The target was an integrase DNA-binding domain-containing protein from Orientia tsutsugamushi, possibly just one domain of it, and the binder was an antibody Fv.

Target sequence: MESISLKLTNRLLRKIKIPNEGTLIIHDEGEAKLKVKVSCTERKILSFEKKFRKEGIKIKIGEFPDLSIKEARKKAKELEN

Starting Fv: VH: EVQLQQSGAELVKAGASVKLSCPASGLTIRRHYMHWVKQRPEQGLEWIGRIDARSGSTKFDPKFQGKATITADTSSNTAYLQLSSLTSEDTAVYYCARDEDGSMAYWGQGTTLTVSS VL: DIQMTQSSSSFSVSLGDRVTITCKATEDVEEEVAWYQQKPGSAPRLLISGATTLQTGVPSRFSGSGSGKDYTLSITSLQTEDVATYYCQQYDNFPYTFGGGTKLEIK

Structure prediction before any mutation:
Amino acid sequence: MESISLKLTNRLLRKIKIPNEGTLIIHDEGEAKLKVKVSCTERKILSFEKKFRKEGIKIKIGEFPDLSIKEARKKAKELEN
Amino acid sequence: EVQLQQSGAELVKAGASVKLSCPASGLTIRRHYMHWVKQRPEQGLEWIGRIDARSGSTKFDPKFQGKATITADTSSNTAYLQLSSLTSEDTAVYYCARDEDGSMAYWGQGTTLTVSS
Amino acid sequence: DIQMTQSSSSFSVSLGDRVTITCKATEDVEEEVAWYQQKPGSAPRLLISGATTLQTGVPSRFSGSGSGKDYTLSITSLQTEDVATYYCQQYDNFPYTFGGGTKLEIK
Repeated sequence: MESISLKLTNRLLRKIKIPNEGTLIIHDEGEAKLKVKVSCTERKILSFEKKFRKEGIKIKIGEFPDLSIKEARKKAKELEN
Repeated sequence: EVQLQQSGAELVKAGASVKLSCPASGLTIRRHYMHWVKQRPEQGLEWIGRIDARSGSTKFDPKFQGKATITADTSSNTAYLQLSSLTSEDTAVYYCARDEDGSMAYWGQGTTLTVSS
Repeated sequence: DIQMTQSSSSFSVSLGDRVTITCKATEDVEEEVAWYQQKPGSAPRLLISGATTLQTGVPSRFSGSGSGKDYTLSITSLQTEDVATYYCQQYDNFPYTFGGGTKLEIK
């Protein structure tokens, strides 16, 4: 349940320390609705999340490194609109 | 020793298809991306695409969509590039390379493809 | 797509020179830049990754620098074996793209 805000980059995600248990959530400073969940199993899931009528909408965009951060931001912008 | 030993030169007629191979020895492809790069005579390097050898997931330069197919067989530790509907524009040297954190650290010697009319 | 531009297609150089090859991206590539050396008849050789990281076995006279859109490869005290064509490449976003190459030639 740990969460931080950083500008996501491909290099950051390659070097990020994997949590011993649970997940680390990184909110992208480059695209406000984009985040990544870094699991203790080393998976890095990119998602779009926003609030709509006090509901959380969460959509999986893809998984790093199959999806670059620039691709993820583009997908998040498309989902916002 | 670590090697990407590409298949030998090919002479193929226009309109045909060809499948180039990139067997690896001394390293595994299973947990890596394998890239293919084109170089026309006396010209620069063009990235064709890559494959995640484990999952089969691919990415391509749009210029090669429909032209190129990239596959991998982890049991034979080999990556493949198939080119279809060959034209003279496909005459080039084709390199395979293994990814190391995004850059291409290991290269094959290249396969020369000549497309005759 | 991100374009990588090497402004010079060739340099005439002398042994012992300091040579600087530049590469400009059309957008910030977050230091996800590699430099390759290619000699005639041979495959490219990775020299630098991550804009600055010298690869094992590459002579220390090679170095890389840059950030954002602007990157350089430097060769100090040029040797005969450094006569080759040099390519930059970005791997920040798909498709990956190479610069057009810079060929070093002895005066």

The site on the target combined a basic patch (Lys7 in a loop; Asn10, Arg11, Arg14 and Lys15 in helix) with a loop running through Pro65, Asp66, Leu67 and Ser68 to the helical Lys70 and Glu71. Thr41 in a loop and Glu42 in a strand completed it.

Below, antibody residues are marked HC (heavy chain) or LC (light chain) and numbered sequentially along each chain; unmarked residues belong to the target. Each variant was built on, and compared with, the best design so far, the incumbent. All structures and binding changes were computed, and none was checked by measurement.

## Variant 1

LC E30Y, in CDR-L1, was predicted to impair binding. LC Glu30 had formed a salt bridge with Lys7, whereas the tyrosine only grazed Arg11 and Lys70. A neutral ring was probably a poor exchange for a carboxylate beside so much positive charge.

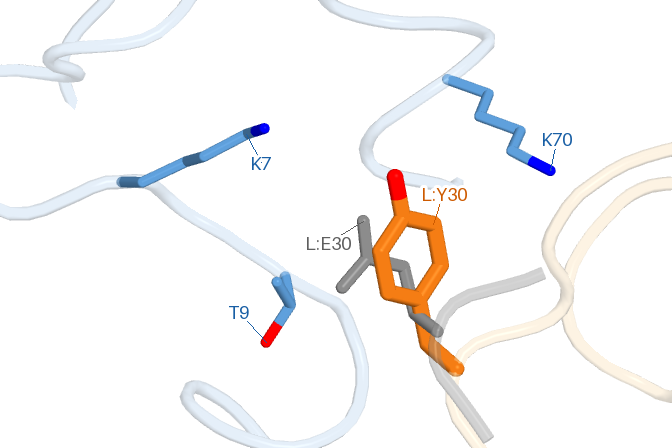
LC E30Y near Lys7, Thr9 and Lys70, with the old side chain gray, the new one orange and target residues blue. The close-ups each come from a single predicted structure, whose polar contacts are dashed; the discussion ignores those that don't recur across predictions.

## Variant 2

HC K59R (CDR-H2) with LC N93D (CDR-L3) gave a predicted gain. HC Arg59 kept the lysine's salt bridge to Glu71 and added a hydrogen bond to the Asp66 backbone. LC Asp93, like the asparagine, hydrogen-bonded to Ser68 and packed against Lys70, though its charge lay near that of Glu71.

Elsewhere, LC Ile2 met Lys70 and HC Asp52 no longer crowded Asp66, while the HC Tyr33 hydrogen bond to Asp66 and the LC Glu27 bridge to Lys70 disappeared. Neither mutation could be credited alone, and both were carried forward.

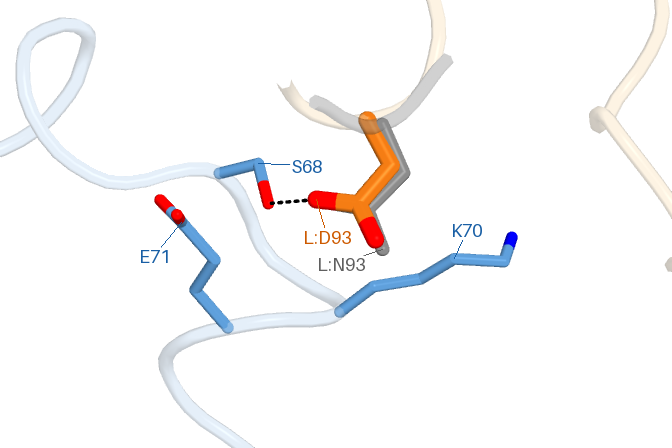
LC N93D with Ser68, Lys70 and Glu71.

## Variant 3

HC D99E, in CDR-H3, was expected to enhance affinity and joined the incumbent. Neither side chain made lasting contact with the target, but nearby HC Asp101 gained salt bridges to Arg14 and Lys15. The benefit was probably indirect, with the longer side chain letting the loop present HC Asp101 to the basic helix.

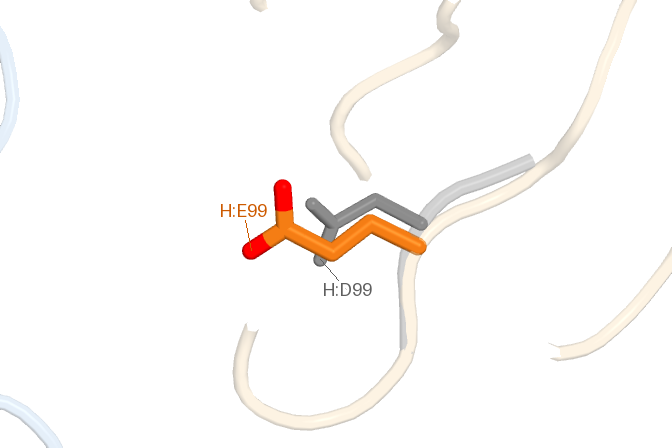
HC D99E, with no target residue close enough to be drawn.

## Variant 4

With HC D101S and LC F94L (CDR-L3), predicted affinity was much lower. The serine hardly reached Arg14, giving up the salt bridges to Arg14 and Lys15. LC Phe94 had rested against Ser68 and Glu71, and the leucine retained only Glu71. New hydrogen bonds from HC Tyr33 and HC Arg50 to the Asp66 backbone, and a bridge from LC Asp93 to Lys74, did not compensate.

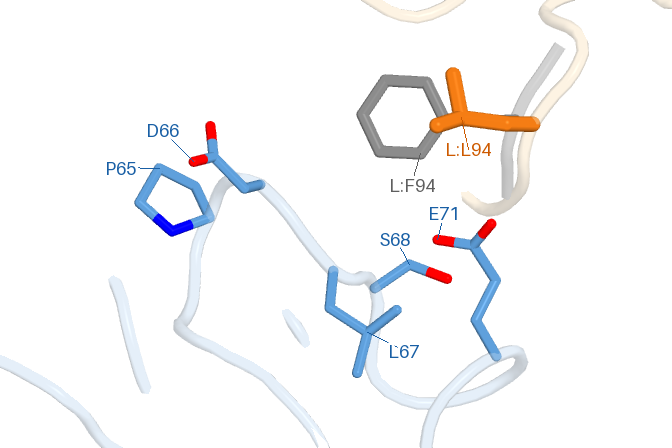
LC F94L beside the target stretch from Pro65 to Ser68, and Glu71.

## Variant 5

Combining HC D101E with LC E30Y led to a large predicted loss. HC Glu101 kept the charge but merely brushed Arg14, suggesting that the aspartate's bridges depended on side-chain length too. LC Tyr30 packed against Thr9 instead of pairing with Lys7. Since the tyrosine had already been unfavorable alone, the glutamate's share was uncertain.

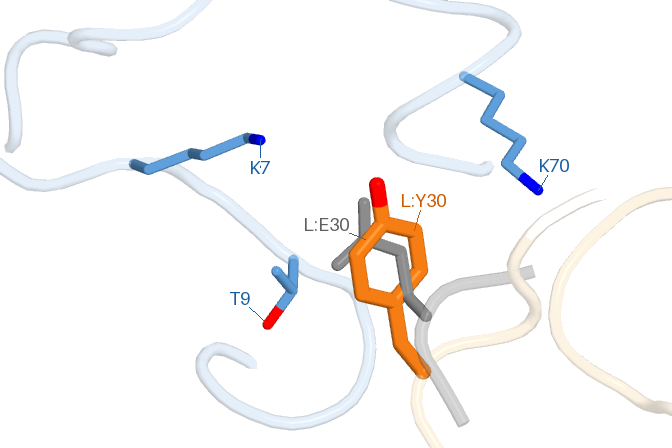
LC E30Y with Lys7, Thr9 and Lys70.

## Variant 6

LC F94L on its own was expected to reduce affinity. The leucine again held Glu71 but lost Ser68, and the same hydrogen bonds to the Asp66 backbone appeared. The broad aromatic ring seemed to cover this surface better. The milder penalty than in variant 4 implied that HC D101S had added to the damage there.

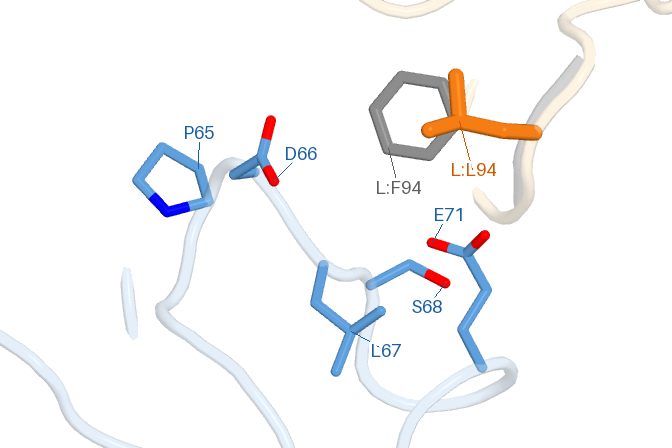
LC F94L shown against Pro65, Asp66, Leu67, Ser68 and Glu71.

## Variant 7

HC R59H together with LC F94N was predicted to be highly damaging. The histidine kept the backbone hydrogen bond to Asp66 and packed against that residue, but did not bridge to Glu71. LC Asn94 hydrogen-bonded to Glu71 while leaving Ser68. HC Asp101 also lost its bridges to Arg14 and Lys15, so several causes were plausible.

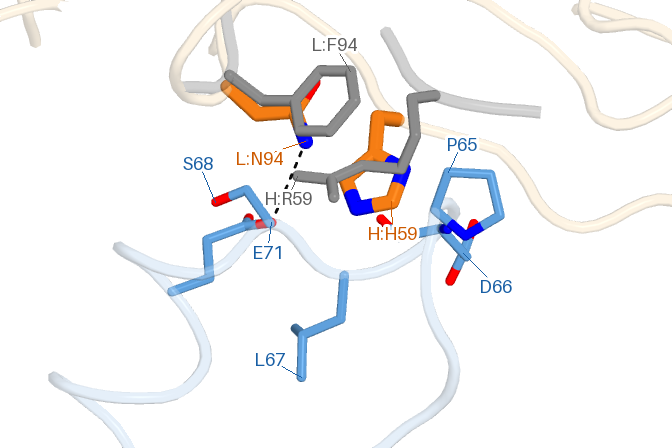
LC F94N and HC R59H near Pro65, Asp66, Ser68 and Glu71.

## Variant 8

HC S57N (CDR-H2) plus LC E32L (CDR-L1) was predicted to impair binding severely. HC Asn57 preserved the serine's hydrogen bond to Asp66. LC Glu32 had been salt-bridged to Arg11 and Arg14, whereas the leucine could only pack against them and Asn10.

Arg14 switched partners from HC Asp101 to HC Glu99 and came close to the like-charged HC Arg50. Removing the acid looked the likelier cause, although the mutations were not separated.

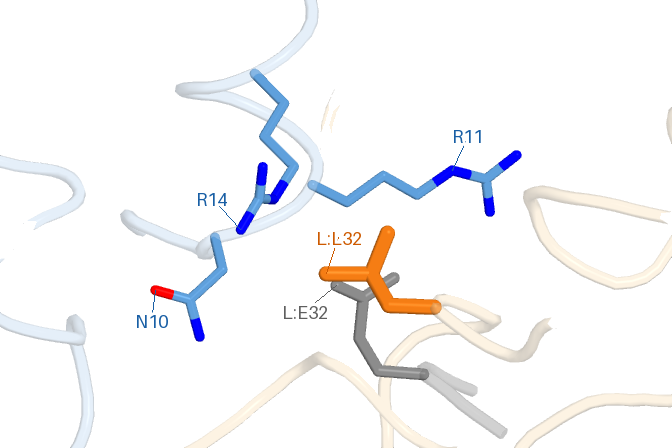
LC E32L facing Asn10, Arg11 and Arg14.

## Variant 9

For HC R59H alone, predicted affinity was far lower. As in variant 7, the histidine stayed on Asp66, the bridge to Glu71 vanished, and HC Asp101 released Arg14 and Lys15. Histidine is shorter than arginine and mostly neutral, which probably made it a poor partner for Glu71.

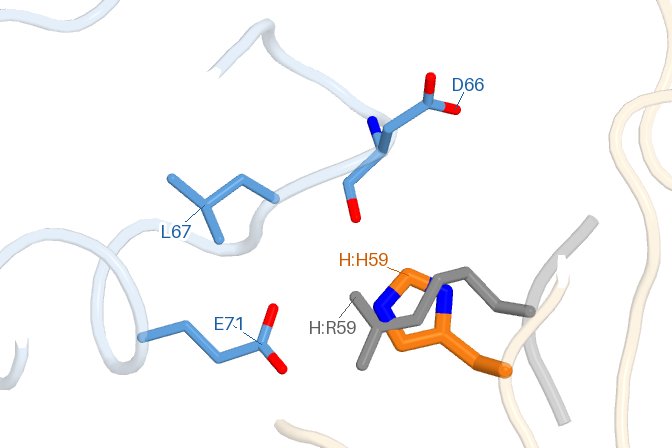
HC R59H with Asp66, Leu67 and Glu71.

## Variant 10

HC D101Y paired with LC D93V was expected to reduce affinity sharply. The complex could not be modelled with confidence, so no new contacts could be read. The mutations removed the carboxylate serving Arg14 and Lys15 and the hydrogen-bonding partner of Ser68, and either might have mattered.

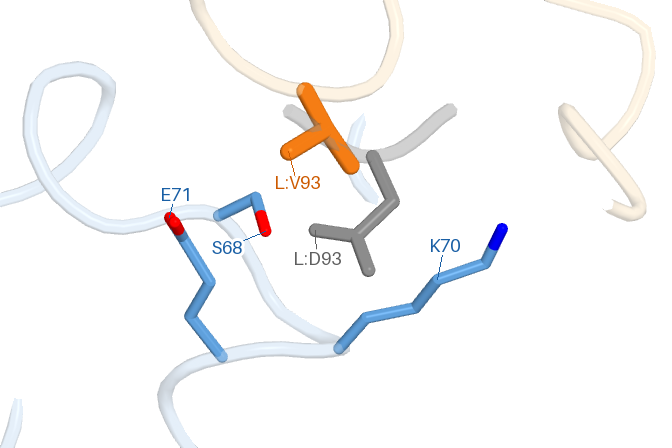
LC D93V with Ser68, Lys70 and Glu71.

## Variant 11

HC Y33L, in CDR-H1, was predicted to be advantageous and was carried forward. Tyrosine and leucine both packed against Pro65, so the contacts did not explain the gain. A compact aliphatic side chain may simply have fitted the proline ring better, and the tyrosine's hydrogen bond to Asp66 had already gone in variant 2.

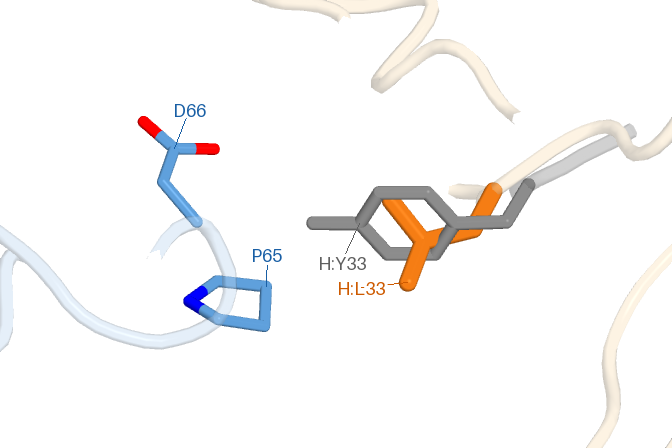
HC Y33L next to Pro65 and Asp66.

## Variant 12

HC R54N (CDR-H2) and LC D93F together produced a steep predicted loss. HC Arg54 had formed a salt bridge with Glu42, while the asparagine found no stable partner. LC Phe93 packed against Lys70 and Glu71 but could not hydrogen-bond to Ser68, and LC Glu30 moved from Lys7 to Lys70. Removing the like-charge pairing with Glu71 apparently did not offset these losses.

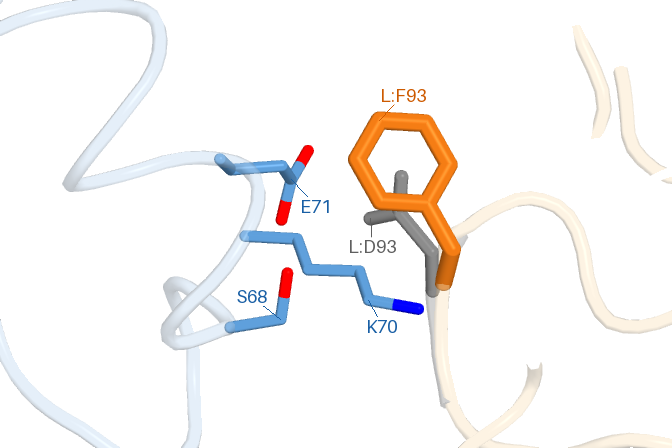
LC D93F among Ser68, Lys70 and Glu71.

## Variant 13

HC R59H, now in the HC Leu33 background, was predicted to be very damaging. The hydrogen bond to the Asp66 backbone survived, and LC Glu27 regained Lys70, but the bridge to Glu71 was absent. This time HC Asp101 kept its partners, which pointed more directly to Glu71's need for a positive side chain.

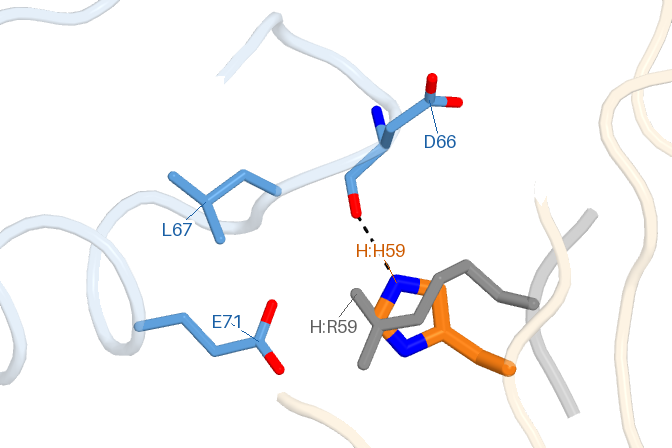
HC R59H beside Asp66, Leu67 and Glu71.

## Variant 14

Returning to LC F94L on this incumbent gave lower predicted affinity. Here the phenylalanine had packed only against Ser68, and the leucine left it, making just glancing contact with Asp66 and Glu71. Every replacement at this position lost Ser68, suggesting that this was the packing that counted.

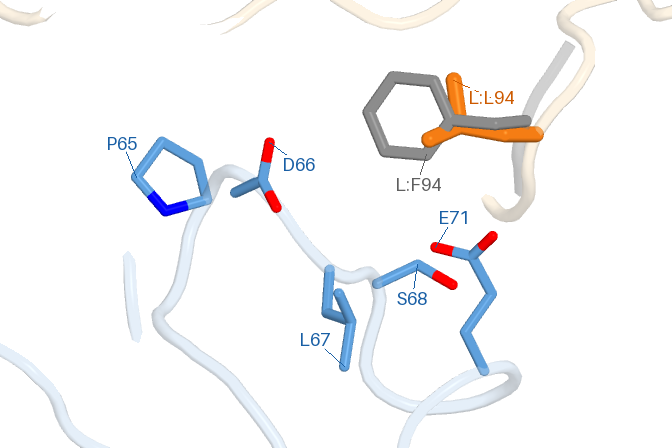
LC F94L near Pro65, Asp66, Leu67, Ser68 and Glu71.

## Variant 15

LC E32F was expected to reduce affinity greatly. No reliable binding pose emerged, leaving the ring's contacts unknown. The glutamate had paired with Arg11 and Arg14, and this result, with variant 8, suggested that hydrophobic bulk could not stand in for negative charge between the arginines.

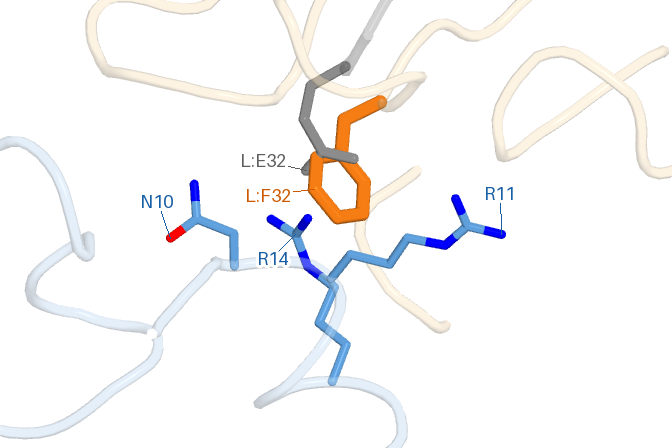
LC E32F with Asn10, Arg11 and Arg14.

## Variant 16

HC R50K (CDR-H2) with LC Y91G (CDR-L3) amounted to a large predicted loss. HC Arg50 had packed against Pro65 and hydrogen-bonded to its backbone. The lysine turned to Asp66 instead, forming a salt bridge and a backbone hydrogen bond. LC residue 91 only skimmed Asn10 and Arg14 before and after, though glycine may have loosened the loop.

HC Asp101 also lost Arg14 and Lys15, and HC Arg54 approached the like-charged Arg43. The blame could not be assigned to one mutation.

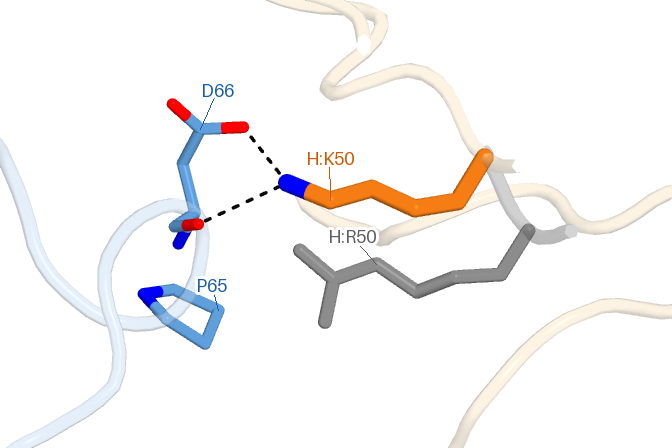
HC R50K with Pro65 and Asp66.

## Variant 17

LC D93P was predicted to impair binding substantially. The proline lost the hydrogen bond to Ser68 and kept only a faint touch on Lys70, while HC Asp101 let go of Arg14. Proline has no polar side-chain group and restricts the backbone, so it may have both removed a contact and reshaped CDR-L3.

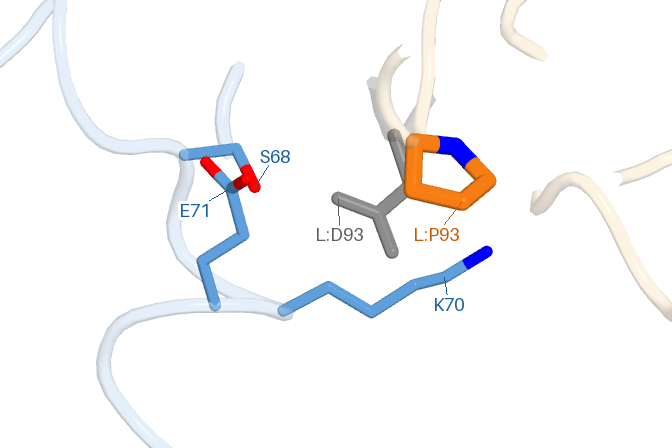
LC D93P near Ser68, Lys70 and Glu71.

## Variant 18

With HC R50T, predicted affinity fell a long way. The short threonine made no lasting target contact, giving up the arginine's hold on Pro65. HC Asp52, HC Ser55 and HC Ser57 gained contacts with Asp66, but HC Asp101 lost Arg14 and LC Glu30 lost Lys7. As in variant 16, losing Pro65 came with distant losses, suggesting that the arginine helped position the whole Fv.

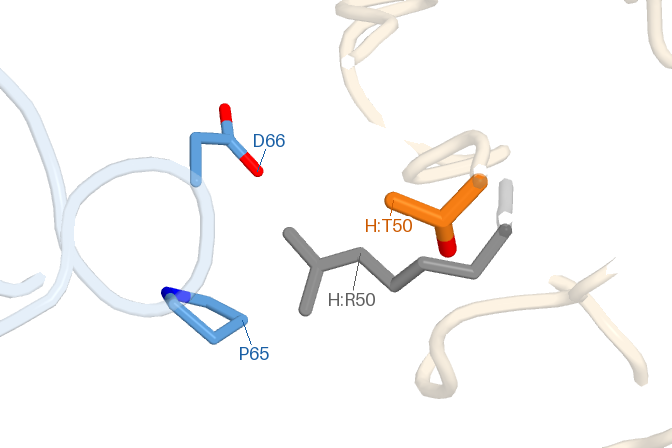
HC R50T beside Pro65 and Asp66.

## The final design

The best design overall was variant 11, which carried HC Y33L, HC K59R, HC D99E and LC N93D. Its predicted binding was far better than that of the starting Fv, and its interface was modelled with confidence.

Final Fv: VH: EVQLQQSGAELVKAGASVKLSCPASGLTIRRHLMHWVKQRPEQGLEWIGRIDARSGSTRFDPKFQGKATITADTSSNTAYLQLSSLTSEDTAVYYCAREEDGSMAYWGQGTTLTVSS VL: DIQMTQSSSSFSVSLGDRVTITCKATEDVEEEVAWYQQKPGSAPRLLISGATTLQTGVPSRFSGSGSGKDYTLSITSLQTEDVATYYCQQYDDFPYTFGGGTKLEIK

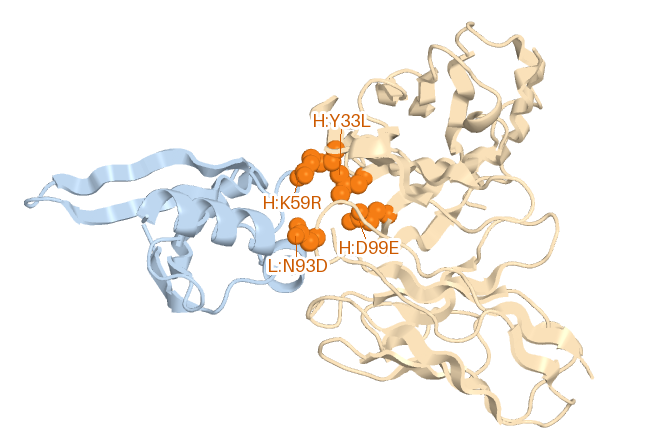
The final complex, with the target pale blue, the binder pale orange and the side chains that differ from the start as orange spheres.

The predictions favored acids facing the basic patch: LC Glu30 for Lys7, LC Glu32 for Arg11 and Arg14, and HC Asp101 for Arg14 and Lys15, apparently helped by HC Glu99. LC Asp92 engaged Asn10 and Lys70 but was never varied.

Along the Pro65 loop and the following helix, they favored arginine at HC 50 and leucine at HC 33 against Pro65, and a long positive side chain at HC 59 for Glu71. Ser68 was best served by a small hydrogen-bonding residue at LC 93 and phenylalanine at LC 94. HC Arg31 and HC Arg54 paired with Glu42, though neither was tested alone.

The changes to avoid, by these predictions, were hydrophobic replacements for the CDR-L1 glutamates, histidine at HC 59, threonine at HC 50, proline at LC 93 and leucine at LC 94. Every variant that replaced HC Asp101 also fared badly, although each carried a second mutation. Extra contacts with Asp66 never made up for losing the hold on Pro65, Ser68 or the charged residues around them.